Student: The target is the DNA topology modulation protein FlaR from Parvularcula marina.

Target sequence: MELHRIMIIGGAGAGKSTLARQIGERLSLPVIHLDAVFWQPGWVEPDRDTFNENVRRIIEDESWVIEGNYSATWPERAARADLIVFLDVSTGRRIYRAIHRSLTNYGKTRQDMAPGCVEKFDPAFIKWVADYRWRGRPKTLRLLEDPVVADKAFTLRNKDDVSNFLATLDRLGQ

Starting minibinder: QSESDYNPIELTRIEFTRRNLADRGLTGFTLDELLRIGKAAAAAIAAEAKEAAEFADLDDTPDGFAEWKRRRQ

Here is the predicted structure of the unmutated complex.
Amino acid sequence: MELHRIMIIGGAGAGKSTLARQIGERLSLPVIHLDAVFWQPGWVEPDRDTFNENVRRIIEDESWVIEGNYSATWPERAARADLIVFLDVSTGRRIYRAIHRSLTNYGKTRQDMAPGCVEKFDPAFIKWVADYRWRGRPKTLRLLEDPVVADKAFTLRNKDDVSNFLATLDRLGQ
Amino acid sequence: QSESDYNPIELTRIEFTRRNLADRGLTGFTLDELLRIGKAAAAAIAAEAKEAAEFADLDDTPDGFAEWKRRRQ
Repeated sequence: MELHRIMIIGGAGAGKSTLARQIGERLSLPVIHLDAVFWQPGWVEPDRDTFNENVRRIIEDESWVIEGNYSATWPERAARADLIVFLDVSTGRRIYRAIHRSLTNYGKTRQDMAPGCVEKFDPAFIKWVADYRWRGRPKTLRLLEDPVVADKAFTLRNKDDVSNFLATLDRLGQ
Repeated sequence: QSESDYNPIELTRIEFTRRNLADRGLTGFTLDELLRIGKAAAAAIAAEAKEAAEFADLDDTPDGFAEWKRRRQ
């Protein structure tokens, strides 16, 4: 069995999009950013059932790196994934990255989004990012309580963990 | 012990664990020891789960943030 399907989850500001591209390059896998599948141009929300059906269709492909939360399809993604990566980056680092992105990309379309989804600065978003430790992190940890999921889940908390994980993939790809 | 005795998920666990331990100056583990240590570390992370907080039904996504903002108004 080779590594064909990689699932990536984690809080806003954790660096999921960047890691997905790095993994996709190393394993020669297509990268799917779920925010780009979800949001229509101009931050228009789609029909949720249509989005979930599209994600389920993507999950059935042989090879992928899928990054994004959208928990309605977590069971299907986790079941199909060969590895699951949880980017469990500290609250402080995630806040820093969120602020940095807002300041450096203000007015630009995010590369991991649909065309016309322009970056804005919103101070309330910083509180949302900070509250992940009470809102999103417990939800993610409950997914990992399933032993089948846990066996293939890798929690990366800092840049050294990310570097070691990428180096692991490089070594095993030989 | 030979790496051919392990599947790709196990090999990923082994090598990732080896590198993390080596960063702390800890070396000399067998492949079975690395696998067991790595699995135990993964299980310990899952055990960190706490009671769900307010808004736990919201995903950590831009649409979850938009809904969070609506509920606060």

All the structures and binding outcomes we discuss are computational predictions, not experimental measurements.

What does A53V do in the binder's loop?

Tutor: The modelled interface improves. Like alanine, Val53 makes a backbone hydrogen bond with the target's Trp134, though it no longer packs against that residue. Nearby, binder residues Ala49, Lys50 and Ala52 gain contacts with the target's Glu145, Arg142 and Pro138, so the branched side chain may help by repositioning the loop. This mutant becomes the current lead.

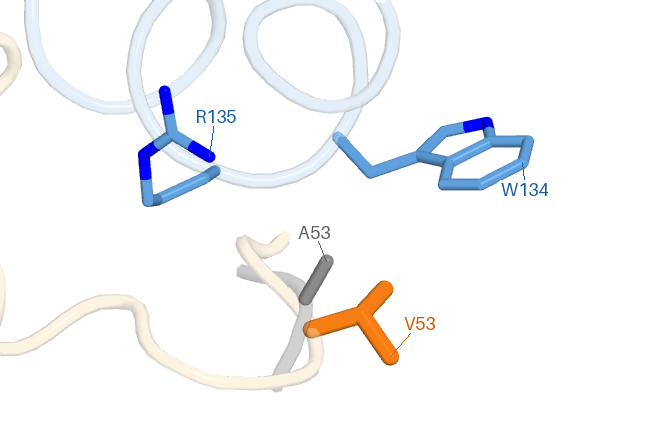
A53V beside target residues Trp134 and Arg135, with the old side chain gray, the new one orange and the target's residues blue. Throughout, dashed lines are the polar contacts of just the one model drawn; some don't hold up in repeat predictions, and the text doesn't count them.

Student: What about F65L, in helix 3?

Tutor: Predicted binding is essentially unchanged. The binder's Phe65 lies against the target's Asp122, Ala124, Phe125 and Trp128. The smaller leucine reaches only Phe125 and Trp128, and covering those aromatic rings may be enough. Binder residue 53 also loses its backbone bond, at no evident cost. The current lead stays.

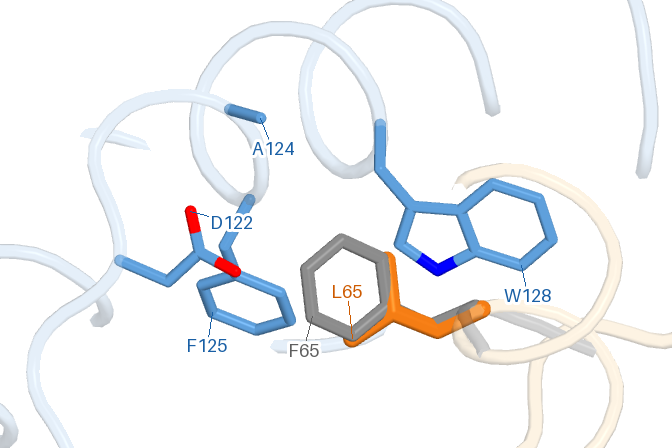
F65L with the target's Asp122, Ala124, Phe125 and Trp128.

Student: And R19L+A41R+V53D?

Tutor: This mutant is expected to be a stronger binder. In helix 1, Leu19 keeps arginine's contact with the target's Asn164 but gives up Ala167. In helix 2, Arg41 replaces an alanine that had no steady contact and sits near the target's Arg157, a like charge. Asp53 retains the backbone bond and packs against the target's Trp134 and Arg135, where a negative charge could suit the arginine. No single mutation can take the credit, and all three enter the current lead.

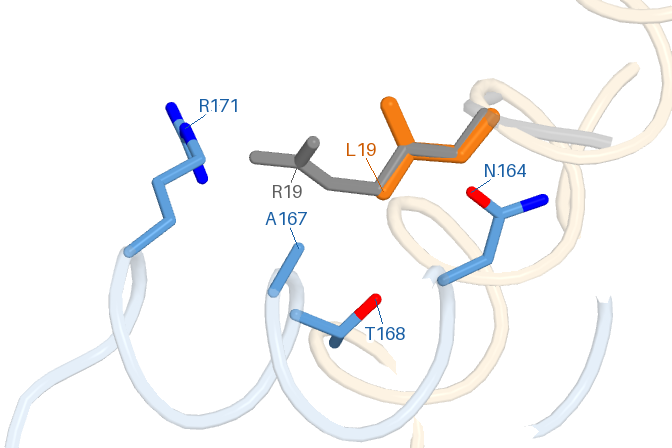
R19L near the target's Asn164, Ala167, Thr168 and Arg171.

Student: How does F16W+D60I fare?

Tutor: The modelled interface deteriorates. In helix 1, Trp16 occupies the same site as phenylalanine, including the target's Phe154, Leu156 and Phe165, and adds a hydrogen bond to the backbone of Asp161. In the loop, Asp60 had a salt bridge with the target's Arg135 and hydrogen bonds with Ala12 and Asn69. Nonpolar Ile60 loses these, and the binder shifts. That seems the likelier cause, but the mutations aren't separated, and neither is kept.

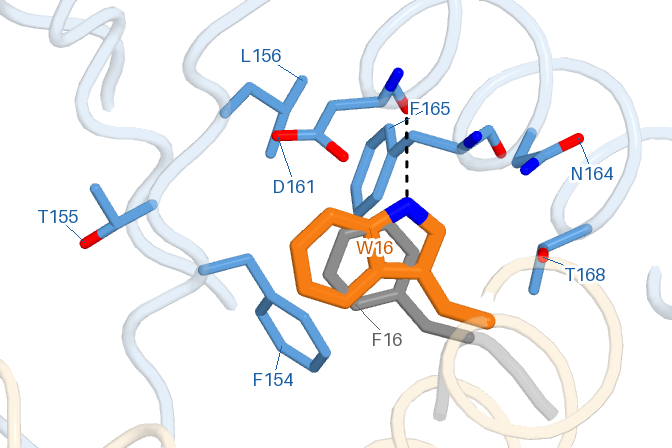
F16W among target residues including Phe154, Leu156, Asp161 and Phe165.

Student: What happens with T12I+P62A+D63A?

Tutor: The modelled interface is about as good as before. Ile12 in helix 1 keeps threonine's contacts with the target's Phe154 and Thr168 and also reaches Met1, Leu3 and Leu172. In helix 3, Ala62 packs against the target's Trp39, which proline only grazed, while Ala63 forfeits aspartate's salt bridge with Arg48. Added hydrophobic contact may offset the lost charge pair. We retain the current lead.

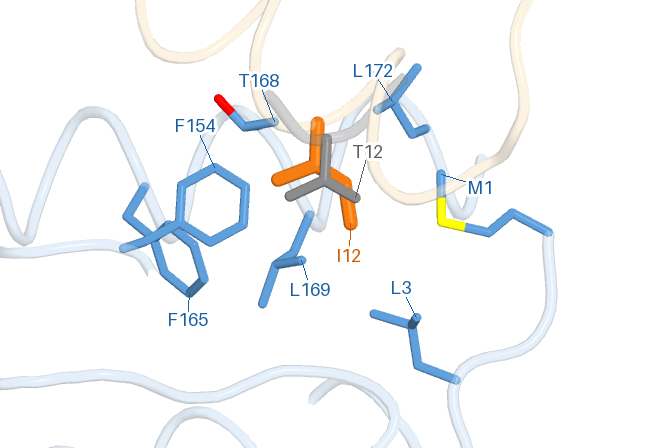
T12I with target residues including Met1, Leu3, Phe154, Thr168 and Leu172.

Student: What is the prediction for R13M+R72L?

Tutor: The pair is predicted to stabilize the complex. The binder's Arg13, in helix 1, donated hydrogen bonds to the target backbone at Ala150, Asp151 and Ala153. Met13 keeps only the packing against Phe154. Leu72, near the binder's end, loses arginine's contact with the target's Lys127. These losses don't explain a gain, though methionine may be cheaper to bury, and removing a positive charge beside a lysine may help. Both mutations join the current lead.

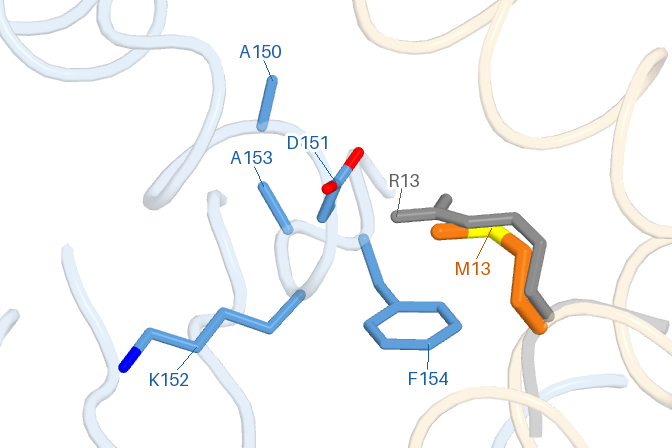
R13M beside the target's stretch from Ala150 to Phe154.

Student: D53E lengthens a loop side chain by one carbon. What follows?

Tutor: A much weaker binder is expected. Glu53 still packs against the target's Trp134 and is no longer close to the like-charged Asp131, but the backbone bond to Trp134 disappears. That bond also vanished harmlessly with F65L, so it can't be the whole explanation. Since alanine, valine and aspartate all allow it, this spot may suit short side chains. Asp53 stays.

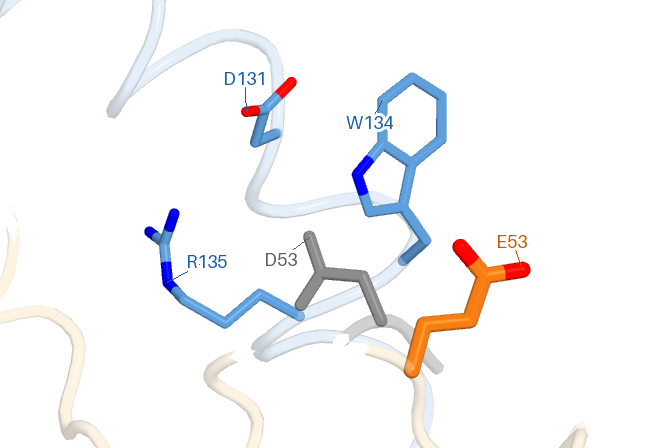
D53E with the target's Asp131, Trp134 and Arg135.

Student: And A56D, further along the loop?

Tutor: It is predicted to destabilize the complex. Asp56 keeps alanine's backbone hydrogen bond with the target's Lys139 and adds a salt bridge to Arg142, while the binder's Lys50 loses its packing against Pro138, Leu141 and Arg142. The cause is unclear, but a new salt bridge need not repay the cost of stripping water from its charges. Alanine remains.

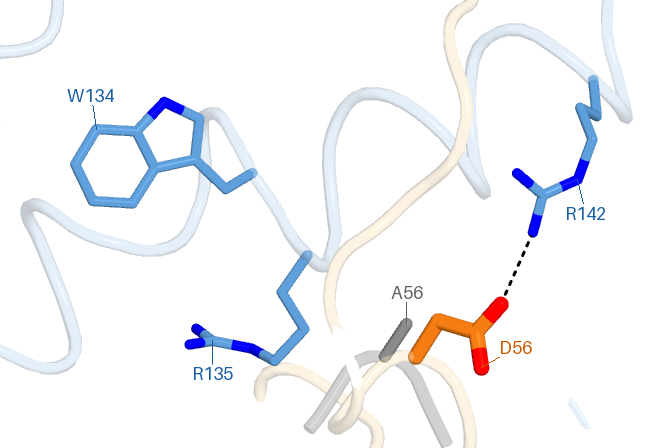
A56D near the target's Trp134, Arg135 and Arg142.

Student: What about E51A+T61Q+K69P?

Tutor: Here the modelled interface deteriorates. The binder's Glu51 and Lys69 had only marginal contacts, and their replacements have no steady ones. Thr61, at the loop's end, packed against the target's Asn69 and Tyr70, whereas Gln61 merely brushes Arg48, and the binder sits differently. The lost packing could be responsible, as could a proline straining helix 3. The current lead is unchanged.

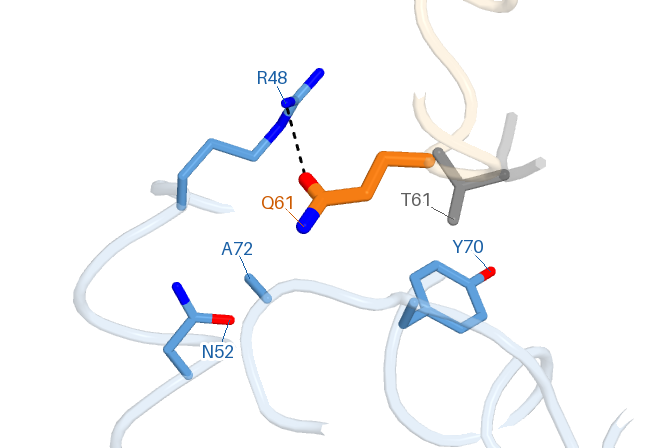
T61Q with the target's Arg48, Asn52, Tyr70 and Ala72, the old binder overlaid on the new pose.

Student: What does D60Y do by itself?

Tutor: It is predicted to destabilize the complex greatly. The binder's Tyr60 keeps the backbone bond with the target's Asn69, packs against Trp128, Tyr132, Arg135 and Gly136, and hydrogen-bonds to the backbone of Asp131 and Tyr132. Yet it cannot form aspartate's salt bridge with Arg135. Taken with the isoleucine mutant, this suggests that a compact negative group matters more here than broad contact. Asp60 is retained.

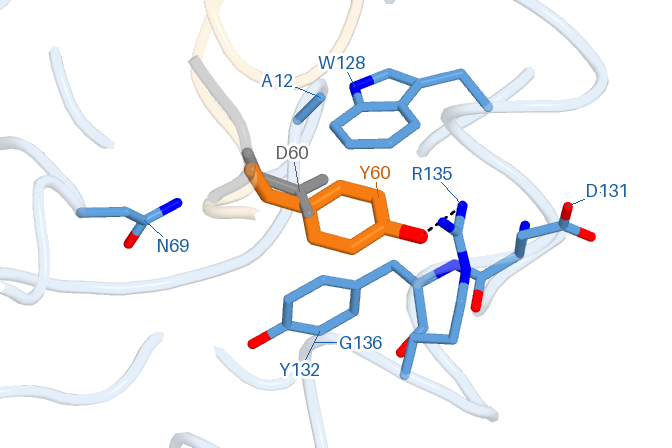
D60Y among target residues including Asn69, Trp128, Tyr132 and Arg135.

Student: How about A52R+L58V+D63S?

Tutor: The modelled interface deteriorates sharply. Arg52 loses alanine's packing against the target's Pro138. Val58 still touches the target's Trp128 but lacks leucine's backbone bond with Lys139, and Ser63 gives up the salt bridge to Arg48. An earlier mutant lost that bridge with no net change, which casts more suspicion on the two loop mutations. None is carried forward.

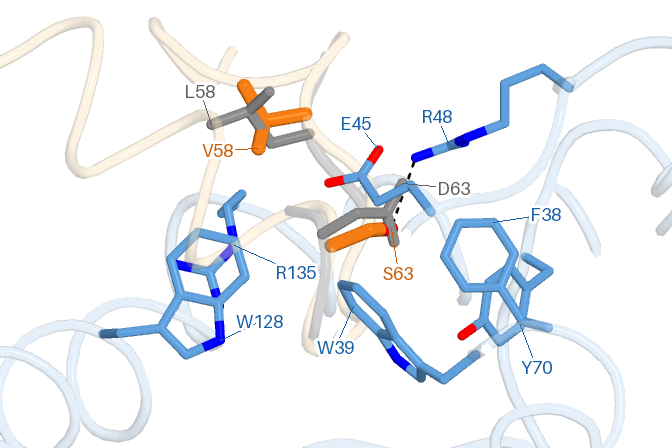
D63S and L58V with target residues including Phe38, Trp39, Arg48 and Trp128.

Student: And T12I+A42K+L58E?

Tutor: We expect a weaker binder. Ile12 trades the target's Leu83 for Met1 and Phe165. Lys42 in helix 2 hydrogen-bonds to the target backbone at Ala150 and Ala153, which alanine scarcely reached. Glu58 loses both the Trp128 packing and the Lys139 bond, and the pose moves. Since Ile12 was tolerated in another combination, replacing the hydrophobic Leu58 with a charge is a plausible cause, though not an isolated one. The current lead stands.

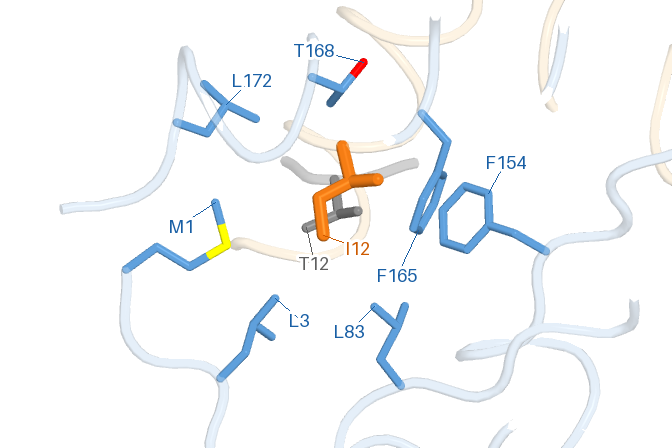
T12I with target residues including Met1, Leu83, Phe154 and Phe165.

Student: What comes of L19A+N20E+D60N?

Tutor: This mutant is expected to be a far weaker binder, and its placement is too uncertain to describe new contacts. In the current lead, Leu19 packs against the target's Asn164, Asn20 hydrogen-bonds to it, and Asp60 pairs with Arg135. Asparagine resembles aspartate in shape but lacks its charge, which fits the other results at position 60, although the helix 1 mutations may contribute too. All three are dropped.

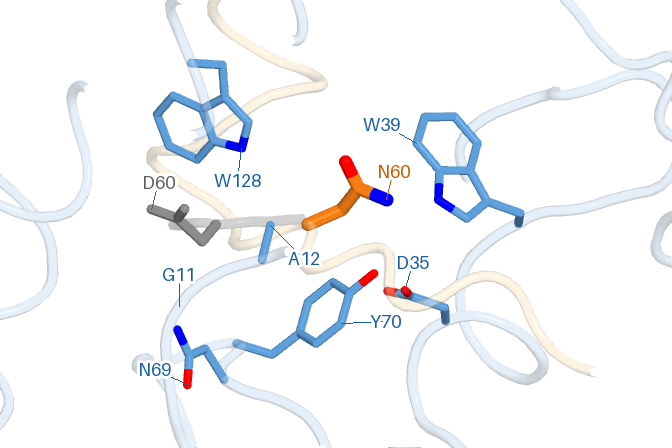
D60N with target residues including Gly11, Ala12, Asn69 and Tyr70.

Student: What does F55Y change?

Tutor: Predicted stability stays about level. The added hydroxyl makes no hydrogen bond with the target, although Tyr55 rests against the target's Arg135, which phenylalanine only skimmed. The binder's Lys50 loses its packing here too, so that loss alone is a poor explanation for other mutants' declines. The current lead keeps Phe55.

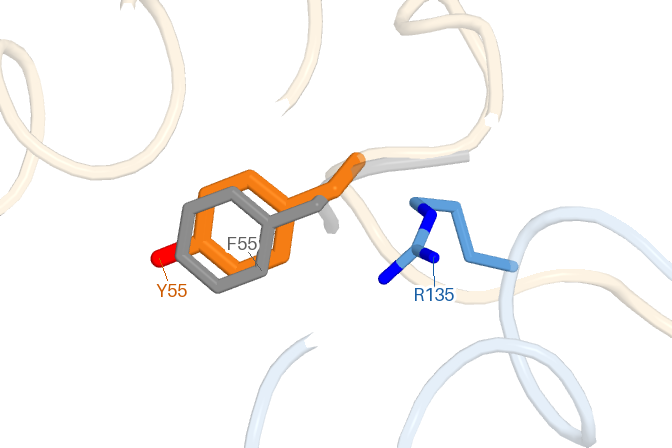
F55Y beside the target's Arg135.

Student: And M13H+E51A?

Tutor: Together they are predicted to destabilize the complex. His13 packs against the target's Phe154, as methionine does, and adds a hydrogen bond to the backbone of Asp151. Loop residue 51 stays peripheral with either side chain. The contacts offer no clear cause. Position 13 may prefer a flexible nonpolar residue, but E51A appeared in another weaker mutant and could share the blame. Neither is adopted.

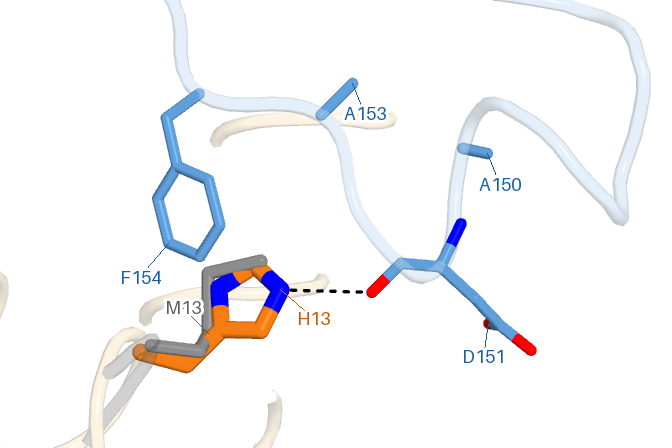
M13H with the target's Ala150, Asp151, Ala153 and Phe154.

Student: What about L58Q alone?

Tutor: The modelled interface deteriorates severely. The binder's Leu58 packs against the target's Trp128 and makes a backbone bond with Lys139. Polar Gln58 does neither, making only glancing contact with Arg142 as the binder shifts. Along with the valine and glutamate mutants, this suggests that leucine's hydrophobicity and reach both help seat the loop. Leu58 stays.

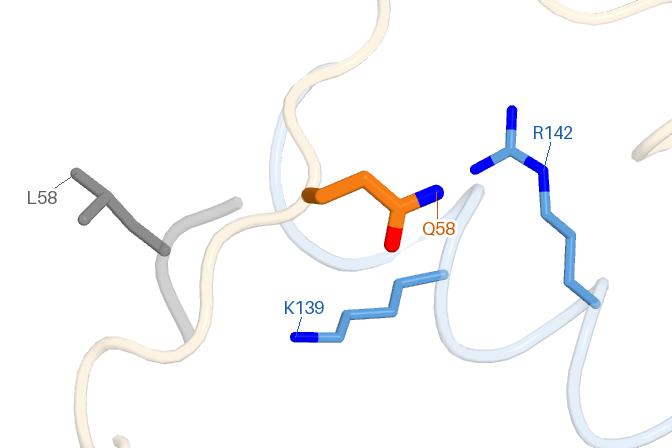
L58Q with the target's Lys139 and Arg142, the old binder overlaid on the new pose.

Student: Which design comes out best overall?

Tutor: The one carrying R13M+R19L+A41R+A53D+R72L. Its interface is predicted with confidence, and it is expected to be a much stronger binder than the starting design.

Final sequence: QSESDYNPIELTMIEFTRLNLADRGLTGFTLDELLRIGKARAAAIAAEAKEADEFADLDDTPDGFAEWKRRLQ

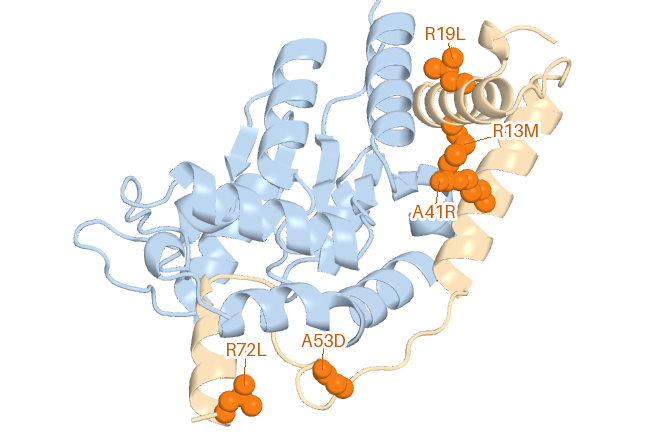
The whole final complex, with the target pale blue, the binder pale orange and side chains that differ from the start as orange spheres.

Student: So what does this target want from a binder?

Tutor: The predictions most clearly favor two loop residues: a compact, negative Asp60 facing the target's Arg135, and a hydrophobic Leu58 on Trp128. They also favor short side chains at binder positions 53 and 56, beside the target's Trp134 and Lys139.

In helix 1, the best model places Phe16 and Met13 against the target's Phe154, with Leu19 and Asn20 at Asn164. In helix 2, Arg41 now pairs with the target's Asp161. These preferences are less certain, because those positions only changed in combinations. In helix 3, position 65 accepts phenylalanine or leucine against the target's Phe125 and Trp128.

The predictions argue against removing the charge at binder position 60, making 58 polar, putting glutamate at 53 or putting aspartate at 56. An extra hydrogen bond or salt bridge does not by itself make a better modelled interface.